# A minibinder against Bacteroides signal peptidase I

Target, a Bacteroides signal peptidase I sequence: MGYIPNNKAEVRYVDNNILLRHISDSLKNGHKAVLRIKGESMYPFLRNTRDLVVLKTPCANELKPGAIFLFQWEGRYILHRLIKIKNGEYWMRGDHNRTYELVIAEDIIGIVEQVRRNGGESIINCRSLRWRVCSYCWMKSFPVHRWLLGLLNLYAGLYRNKKVK

Starting binder, 75 residues: MTEYEFEFNGGKIKMSKESAMAFLRDIYAKLARQDGLEYSEEDIEASFEDLLAGRMSLFIDQDAGTLEVRFPKRQ

Structure prediction before any mutation:
């Protein structure tokens, strides 16, 4: 009889390499994984709890700047965007972060191919031109886009009322 | 070879029962160390049933590098 799990609804924490190792094995067997976005930081492109991502094993030609990857970094699994590749190192950064995670190709577990939002009512193919252009513009506008988002939030009511012009 | 579809992180992944049990054993090994308790195979099989039914929830916390495991209440 499981005393601790059986006594109450319990939220427990273990290191995430347990689940992600098993996910990595499933991806290597040709399966896809659907994971909900969860964490403390908010992605403009991926929103906490409302977005699901479909992961697959990346092909070598898919390890390009702009795409979003699941990777290992310092014993953790992280889902961030590849910003650049330099001297065999892959520079990852969250869309809302200022800092980078540096990894090698062997640390990369999966690539996001599809985003499902609101229970699958809105499905975005990450190979679509719109997604790729938006992703590229966001990536290249760092850090300015954070300041622009701040300004837009400040003027949201006035700006929306004036955009008819 | 029978594969089961489970909810992980609010999404879905396919595993055989063998793979799912290995995954659950890894979780319970960590919990045993944290709790100073032993967990039986029966406890792990009950969790397999909970996982199938969606009563057990798993979430990846990208910022903390942790796996959040939510167990059901048992009355």
């Amino acid at each position: 009889m499981g005393y601790i799990p059986n006594n109450k609804a319990e939220v427990r924490y273990v290191d995430n390499n347990i689940l992600l190792r098993h996910i990595s094995d499933s991806l290597k067997n040709g399966h896809k994984a659907v994971l909900r976005i969860k964490g403390e930081s908010m992605y403009p492109f991926l929103r906490n709890t409302r977005d699901l991502v479909v992961l697959k094993t990346p092909c070598a030609n898919e390890l390009k700047p702009g795409a979003i990857f699941l990777f290992q970094w310092e014993g953790r699994y992280i889902l961030h965007r590849l910003i650049k590749i330099k001297n065999g190192e892959y520079w990852m950064r969250g869309d809302h972060n200022r800092t980078y995670e540096l990894v090698i190709a062997e640390d990369i577990i999966g690539i996001v191919e599809q985003v499902r939002r609101n229970g699958g009512e809105s499905i975005i193919n990450c190979r679509s031109l719109r997604w790729r252009v938006c992703s590229y513009c966001w990536m290249k506008s760092f850090p300015v886009h954070r300041w622009l988002l701040g300004l837009l939030n400040l003027y949201a009511g006035l700006y929306r009322n004036k955009k008819v012009k | 070879m029978t594969e089961y579809e489970f909810e992980f992180n609010g999404g879905k992944i396919k595993m055989s029962k063998e793979s799912a049990m290995a995954f659950l054993r890894d979780i319970y090994a960590k919990l045993a160390r944290q709790d100073g308790l032993e967990y039986s195979e029966e406890d792990i099989e009950a969790s397999f049933e909970d996982l199938l039914a969606g009563r057990m929830s798993l979430f990846i916390d990208q910022d903390a590098g942790t796996l959040e495991v939510r167990f059901p209440k048992r009355q």

The site includes a target strand running through E10 to V14, a helix bearing I18, L19, H22 and I23, and another strand through V34 to R36. The binder pairs its fourth and second strands with these two strands, respectively, and lays its first helix against the target's. All structures and binding effects described here are computed, not measured. Each round mutates the parent sequence, the best design so far, and is compared with it.

## The binder's first helix and fourth strand

Round 1 makes Y28H/P72V, and predicted binding is weaker. Binder Y28, in the first helix, has no lasting contact with the target, and P72, in the fourth strand, only grazes target K8 and A9. The mutant cannot be placed reliably, which such marginal contacts do not explain. The parent stays.

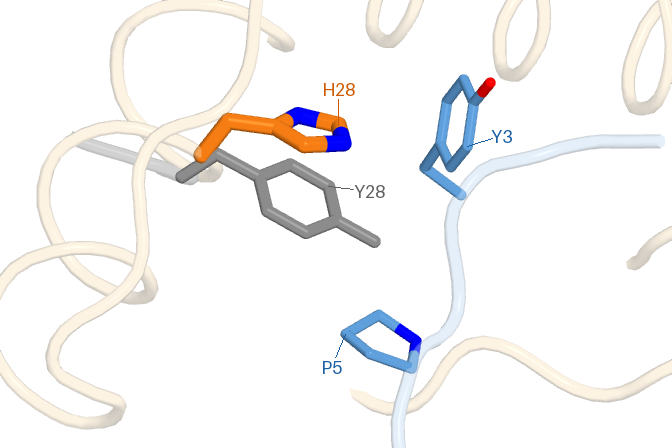
Y28H near target Y3 and P5, with the old side chain gray, the new one orange and target residues blue. Only one of the repeated predictions is pictured each time, with dashes for its possible hydrogen bonds; the text goes by what most predictions agree on, which may be fewer bonds.

In round 2, L67R/V69A is predicted to destabilize the complex and is dropped. These fourth-strand residues pair with the backbone of target V14 and R12, and binder L67 also rests on target V14, N16 and L19. No dependable pose emerges. A charge in that largely nonpolar spot is a plausible cause, though shrinking V69 may contribute.

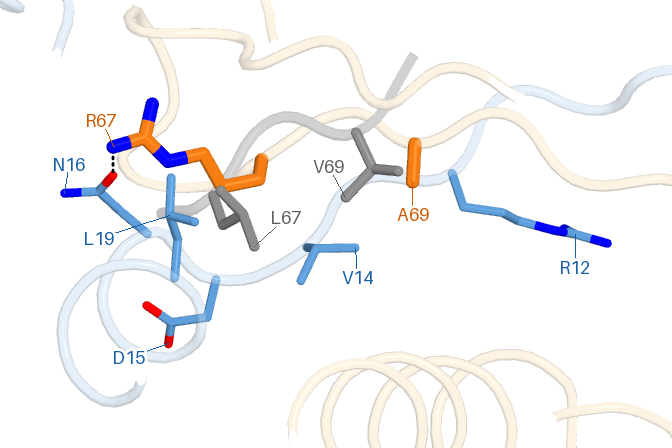
L67R/V69A beside target R12, V14, N16 and L19.

D26Y, in round 3, gives weaker predicted binding and is rejected. From the first helix, binder D26 forms a salt bridge with target R21 and a hydrogen bond with H22. Tyrosine cannot supply that charge, which may be why the mutant's position is uncertain.

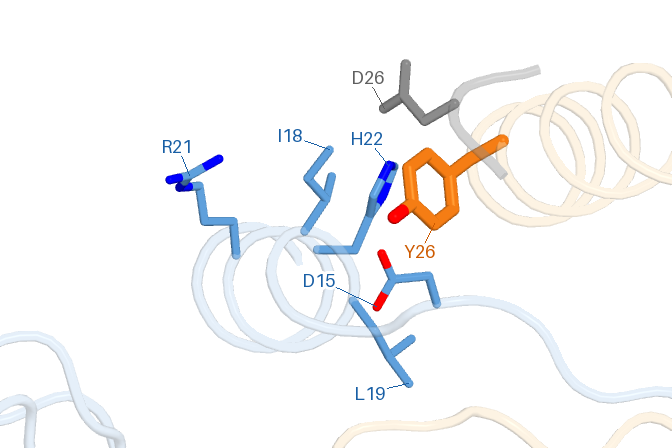
D26Y facing target I18, R21 and H22.

## Around target R36, R12 and L19

Round 4 combines N9D/D35Y/L37M, which is predicted to stabilize the complex and becomes the parent. Binder loop residue N9 hydrogen-bonds to the backbone of target R36; aspartate keeps a hydrogen bond to R36 and adds salt bridges with R36 and K38. In the first helix, Y35 trades a salt bridge with target R12 for packing against it and a hydrogen bond to the backbone of target Y13. Binder M37 only brushes R12, and binder Q34 loses its hydrogen bond to it. Charge pairing and aromatic packing could both help, but neither is isolated.

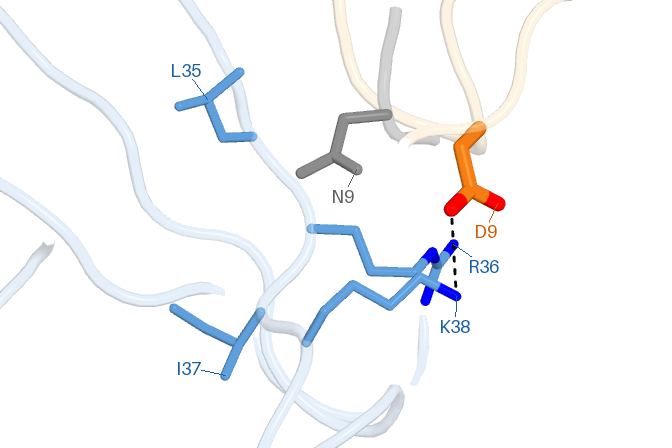
N9D beside target R36 and K38.

With F23L in round 5, predicted binding is essentially unchanged, so the parent stands. Leucine in the first helix covers target I18, L19 and H22 as phenylalanine does, suggesting that the ring is dispensable.

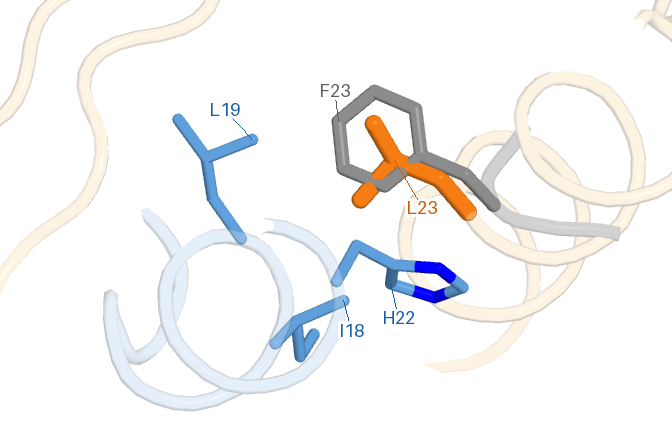
F23L against target I18, L19 and H22.

Round 6 brings I60L, and predicted binding is stronger. In the binder's third strand, isoleucine contacts target L19, while leucine reaches N16 and L20 too. Moving the branch away from the backbone appears to improve the fit to the target helix, although binder Q62 and F71 stop packing on target K38 and E10. L60 is carried forward.

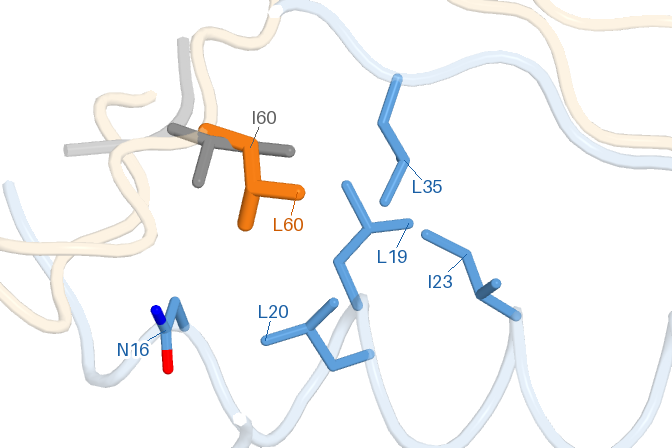
I60L among target N16, L19 and L20.

## Along target Y13 to I18

G65P/T66I, in round 7, is predicted to destabilize the complex and is discarded. In the fourth strand, P65 keeps glycine's backbone hydrogen bond with target N16, and I66 rests on target Y13, which threonine only skims. Binder L60, however, loses target L20. Rigid proline may distort the neighboring packing, but its effect cannot be separated from isoleucine's.

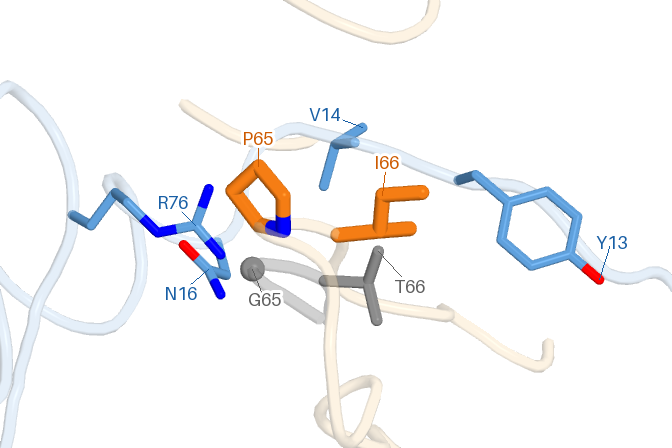
G65P/T66I beside target Y13, V14 and N16.

For K30Y in round 8, predicted binding is stronger, and the parent takes the mutation. Binder K30, in the first helix, starts with a salt bridge to target D15 but by now only lies against V14 and I18. Tyrosine covers all three, and its broad ring probably suits this partly nonpolar surface better. Binder Q34 gives up a hydrogen bond to the backbone of target Y13.

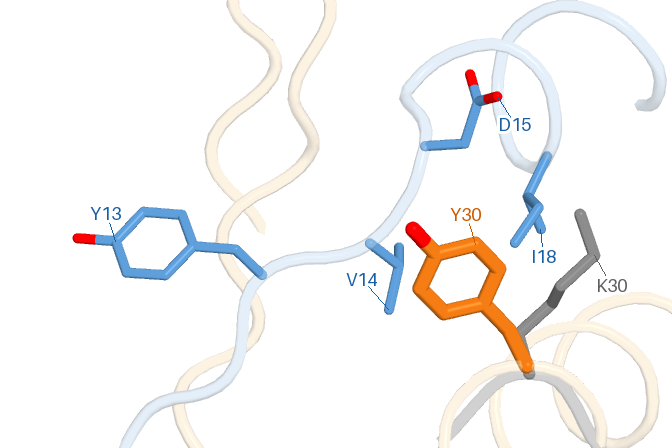
Y30, introduced by K30Y, against target V14, D15 and I18.

## The binder's second helix

Round 9 tries S47M, with weaker predicted binding, and serine stays. Neither side chain holds a contact with the target, so the interface offers no explanation.

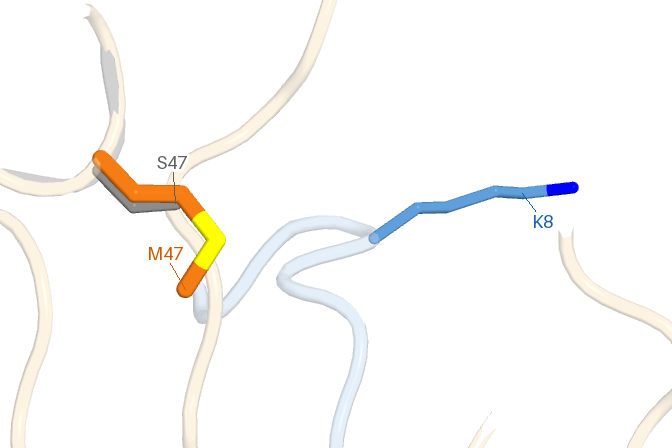
S47M with target K8.

## Around target V34 to K38, and the opposite strand

F8Y, in round 10, is predicted to destabilize the complex and is not kept. Binder F8, in the first strand, sits against target L19 and L35. Tyrosine retains both, reaches I23 and hydrogen-bonds to the backbone of V34. Burying a hydroxyl among these nonpolar residues may cost more than the bond returns.

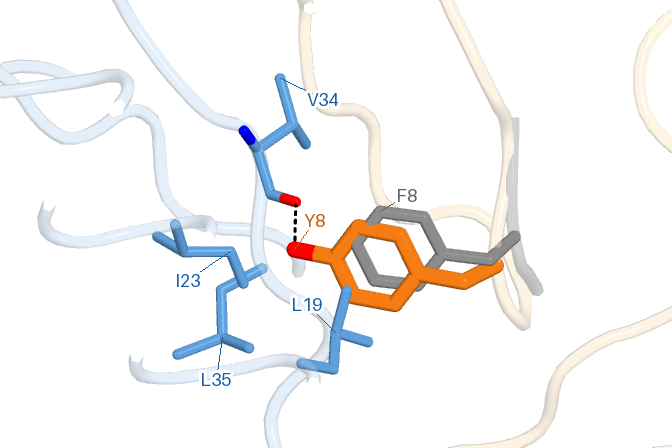
F8Y among target L19, I23, V34 and L35.

Round 11 makes K12I/I13Y/E68D, and predicted binding is much weaker. In the second strand, binder I12 preserves the pairing with target V34, while the tyrosine at 13 keeps target I23 but exchanges S26 for L35. Binder F8 loses L35, and binder E3 and K14 lose target H31, suggesting that the larger ring crowds this region. In the fourth strand, the shorter D68 loses target V11 and the hydrogen bond to target Y13. Any of the mutations could contribute, and none is retained.

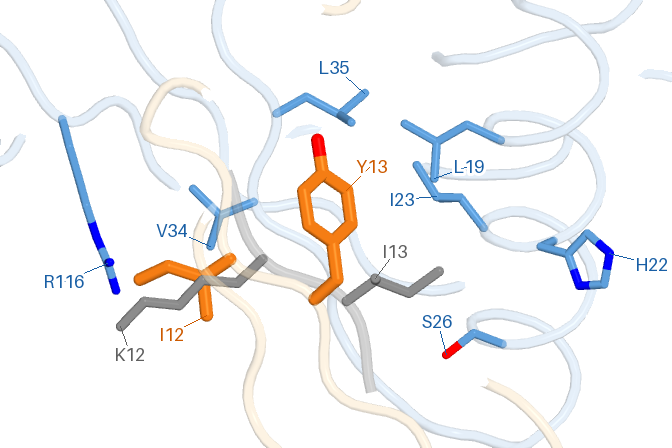
I13Y and K12I near target I23, S26, V34 and L35.

In round 12, D9I/D61E is predicted to destabilize the complex severely and is rejected. Binder I9 holds none of aspartate's contacts with target R36 and K38. In the third strand, D61 has a backbone hydrogen bond to target N16 and rests on K38, whereas E61 hardly reaches N16. Losing the salt bridges is a likely factor, though both positions lose their hold.

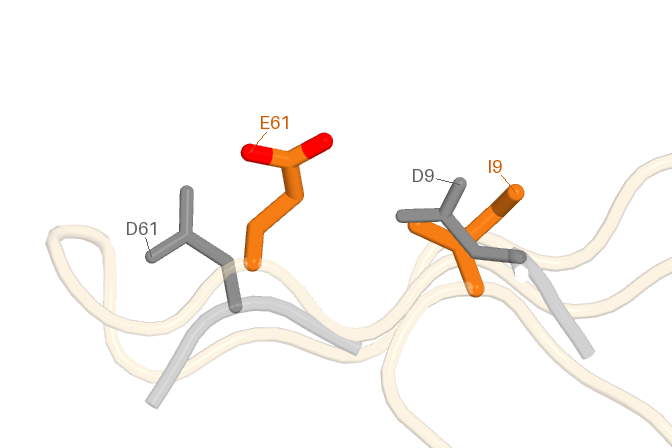
D9I/D61E, with the parent binder superimposed on the new pose.

K12Y/V69Q, in round 13, leaves predicted binding far weaker, and the parent stays. Both binder positions keep their backbone pairing, with target V34 and R12 respectively, while binder L60 loses target L20. These contacts do not account for so large a drop.

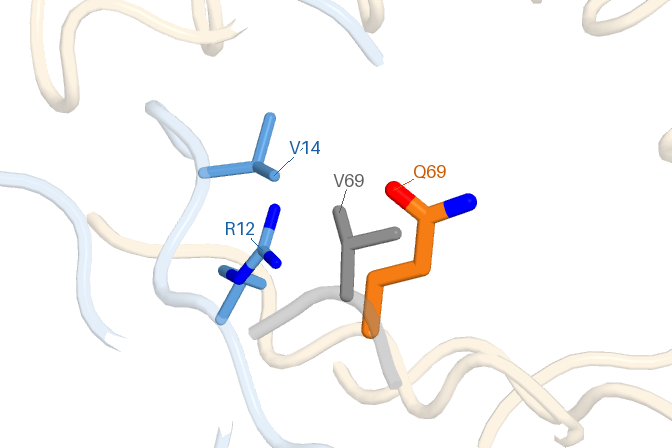
V69Q beside target R12 and V14.

## The binder's loop at 62 and 63, and its second helix

Round 14 introduces S19A/Q62M, which is predicted to stabilize the complex and becomes the parent. Binder position 19, in the first helix, only grazes target H22 either way. Q62 hydrogen-bonds to the backbone of target R36, whereas M62 settles against target L20, L70, Y77 and I78. A flexible nonpolar side chain suits that hydrophobic patch and is the likelier source of the gain, though it is not tested alone.

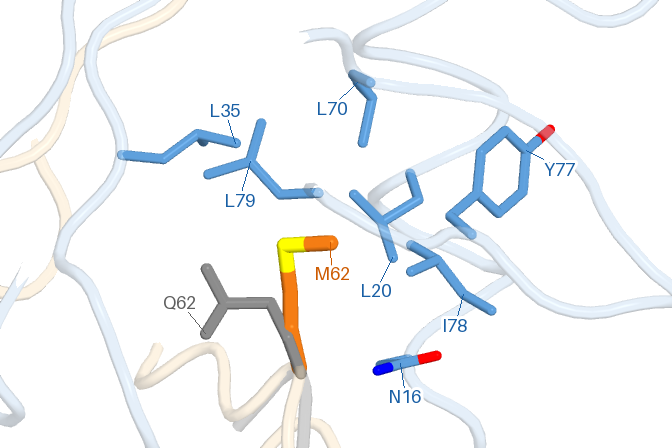
Q62M among target L20, L70, Y77 and I78.

Predicted binding holds level with S47M/M56L/D63E in round 15, so the parent is unchanged. Binder positions 47 and 56 make no lasting target contact before or after. E63 stays against target G39 and adds a hydrogen bond to its backbone, with no evident net benefit.

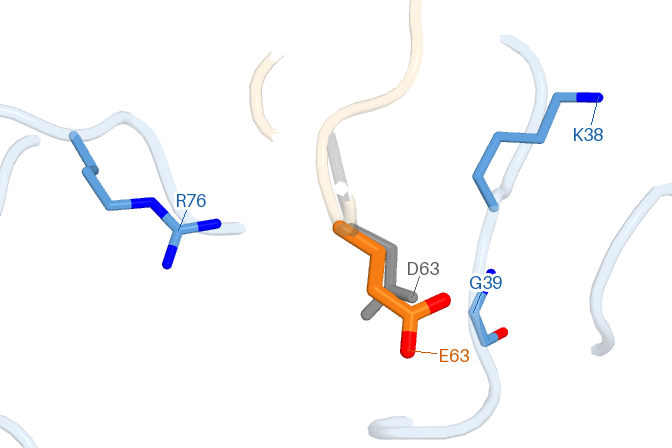
D63E near target K38 and G39.

Round 16 applies S47M alone to the current parent; predicted binding is about the same, and it is not adopted. M47 now touches target Y3, as do binder A46, D50 and F71. These contacts are absent in the other rounds with M47 and bring no gain, so they look incidental.

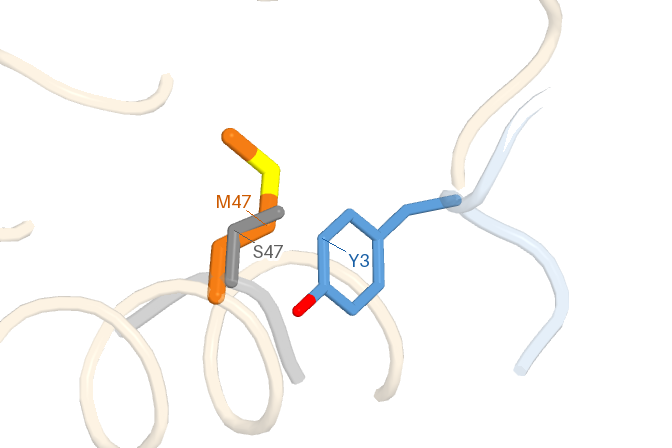
S47M beside target Y3.

## The nonpolar face around target L19

L60M, in round 17, makes no appreciable difference to predicted binding, and leucine stays. Both side chains contact target N16, L19, L20 and L35, although binder M62 loses target L70 in the mutant. Like leucine, methionine is unbranched next to the backbone, consistent with the fit proposed in round 6.

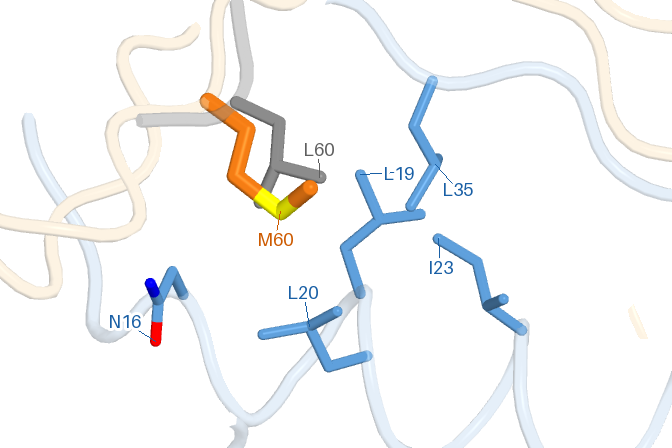
L60M among target N16, L19, L20 and L35.

Round 18 makes E3A/L67M/R70V, with comparable predicted binding and no change of parent. Binder A3 nearly loses target H31, M67 reproduces leucine's contacts with target V14, N16 and L19, and V70 rests on target V11 as arginine does. Position 67 thus appears to accept another nonpolar side chain.

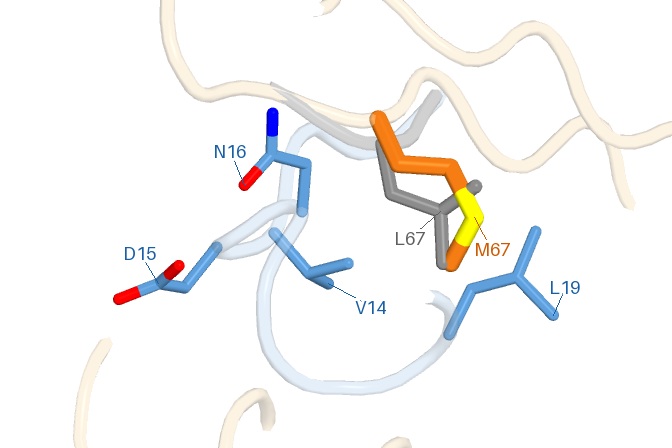
L67M against target V14, N16 and L19.

Repeating F23L in round 19 again leaves predicted binding about level, and phenylalanine stays. Leucine still covers target I18, L19 and H22. Binder V69 gains target V14 while binder F8 loses target L35, with no apparent net effect.

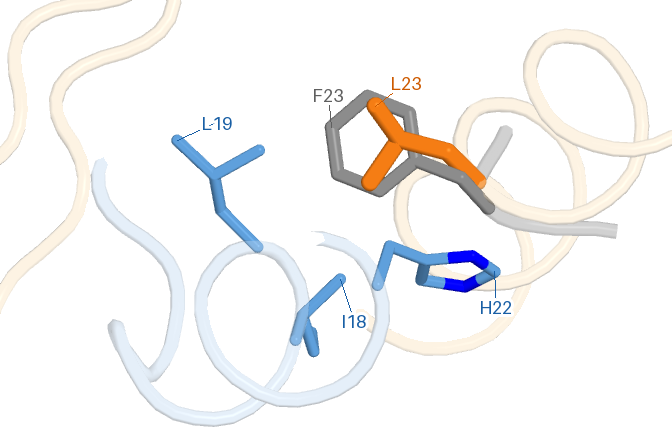
F23L beside target I18, L19 and H22.

## The whole interface

The best design is the parent from round 14, carrying N9D/S19A/K30Y/D35Y/L37M/I60L/Q62M. Its interface is modelled with confidence, and its predicted binding is much stronger than the starting binder's.

Its sequence: MTEYEFEFDGGKIKMSKEAAMAFLRDIYAYLARQYGMEYSEEDIEASFEDLLAGRMSLFLDMDAGTLEVRFPKRQ

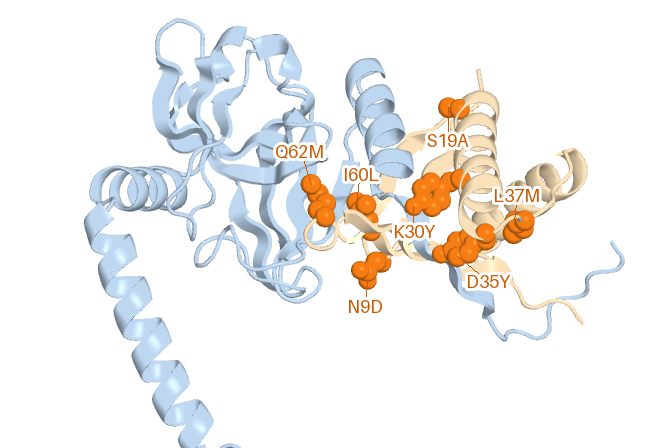
The complete complex, with the target pale blue, the binder pale orange and side chains that differ from the start as orange spheres.

The predictions favor a binder that pairs its backbone with target E10, R12, V14 and V34 and surrounds target L19 with nonpolar side chains: phenylalanine at binder 8, phenylalanine or leucine at 23, and leucine or methionine at 60 and 67. Tyrosine at 30 suits target V14 and I18. Tyrosine at 35 against target R12, and methionine at 62 against target L20, Y77 and I78, each belong to a favored combination. Around this core, the predictions favor aspartate at binder 26 for target R21 and H22, and probably at 9 for target R36 and K38.

They argue against tyrosine at binder 8 or 26. With less certainty, because the mutations come in groups, they also disfavor tyrosine at 13, glutamate at 61, proline at 65, arginine at 67, and replacing K12 or V69. An added hydrogen bond or peripheral contact is not by itself a sign of stronger predicted binding.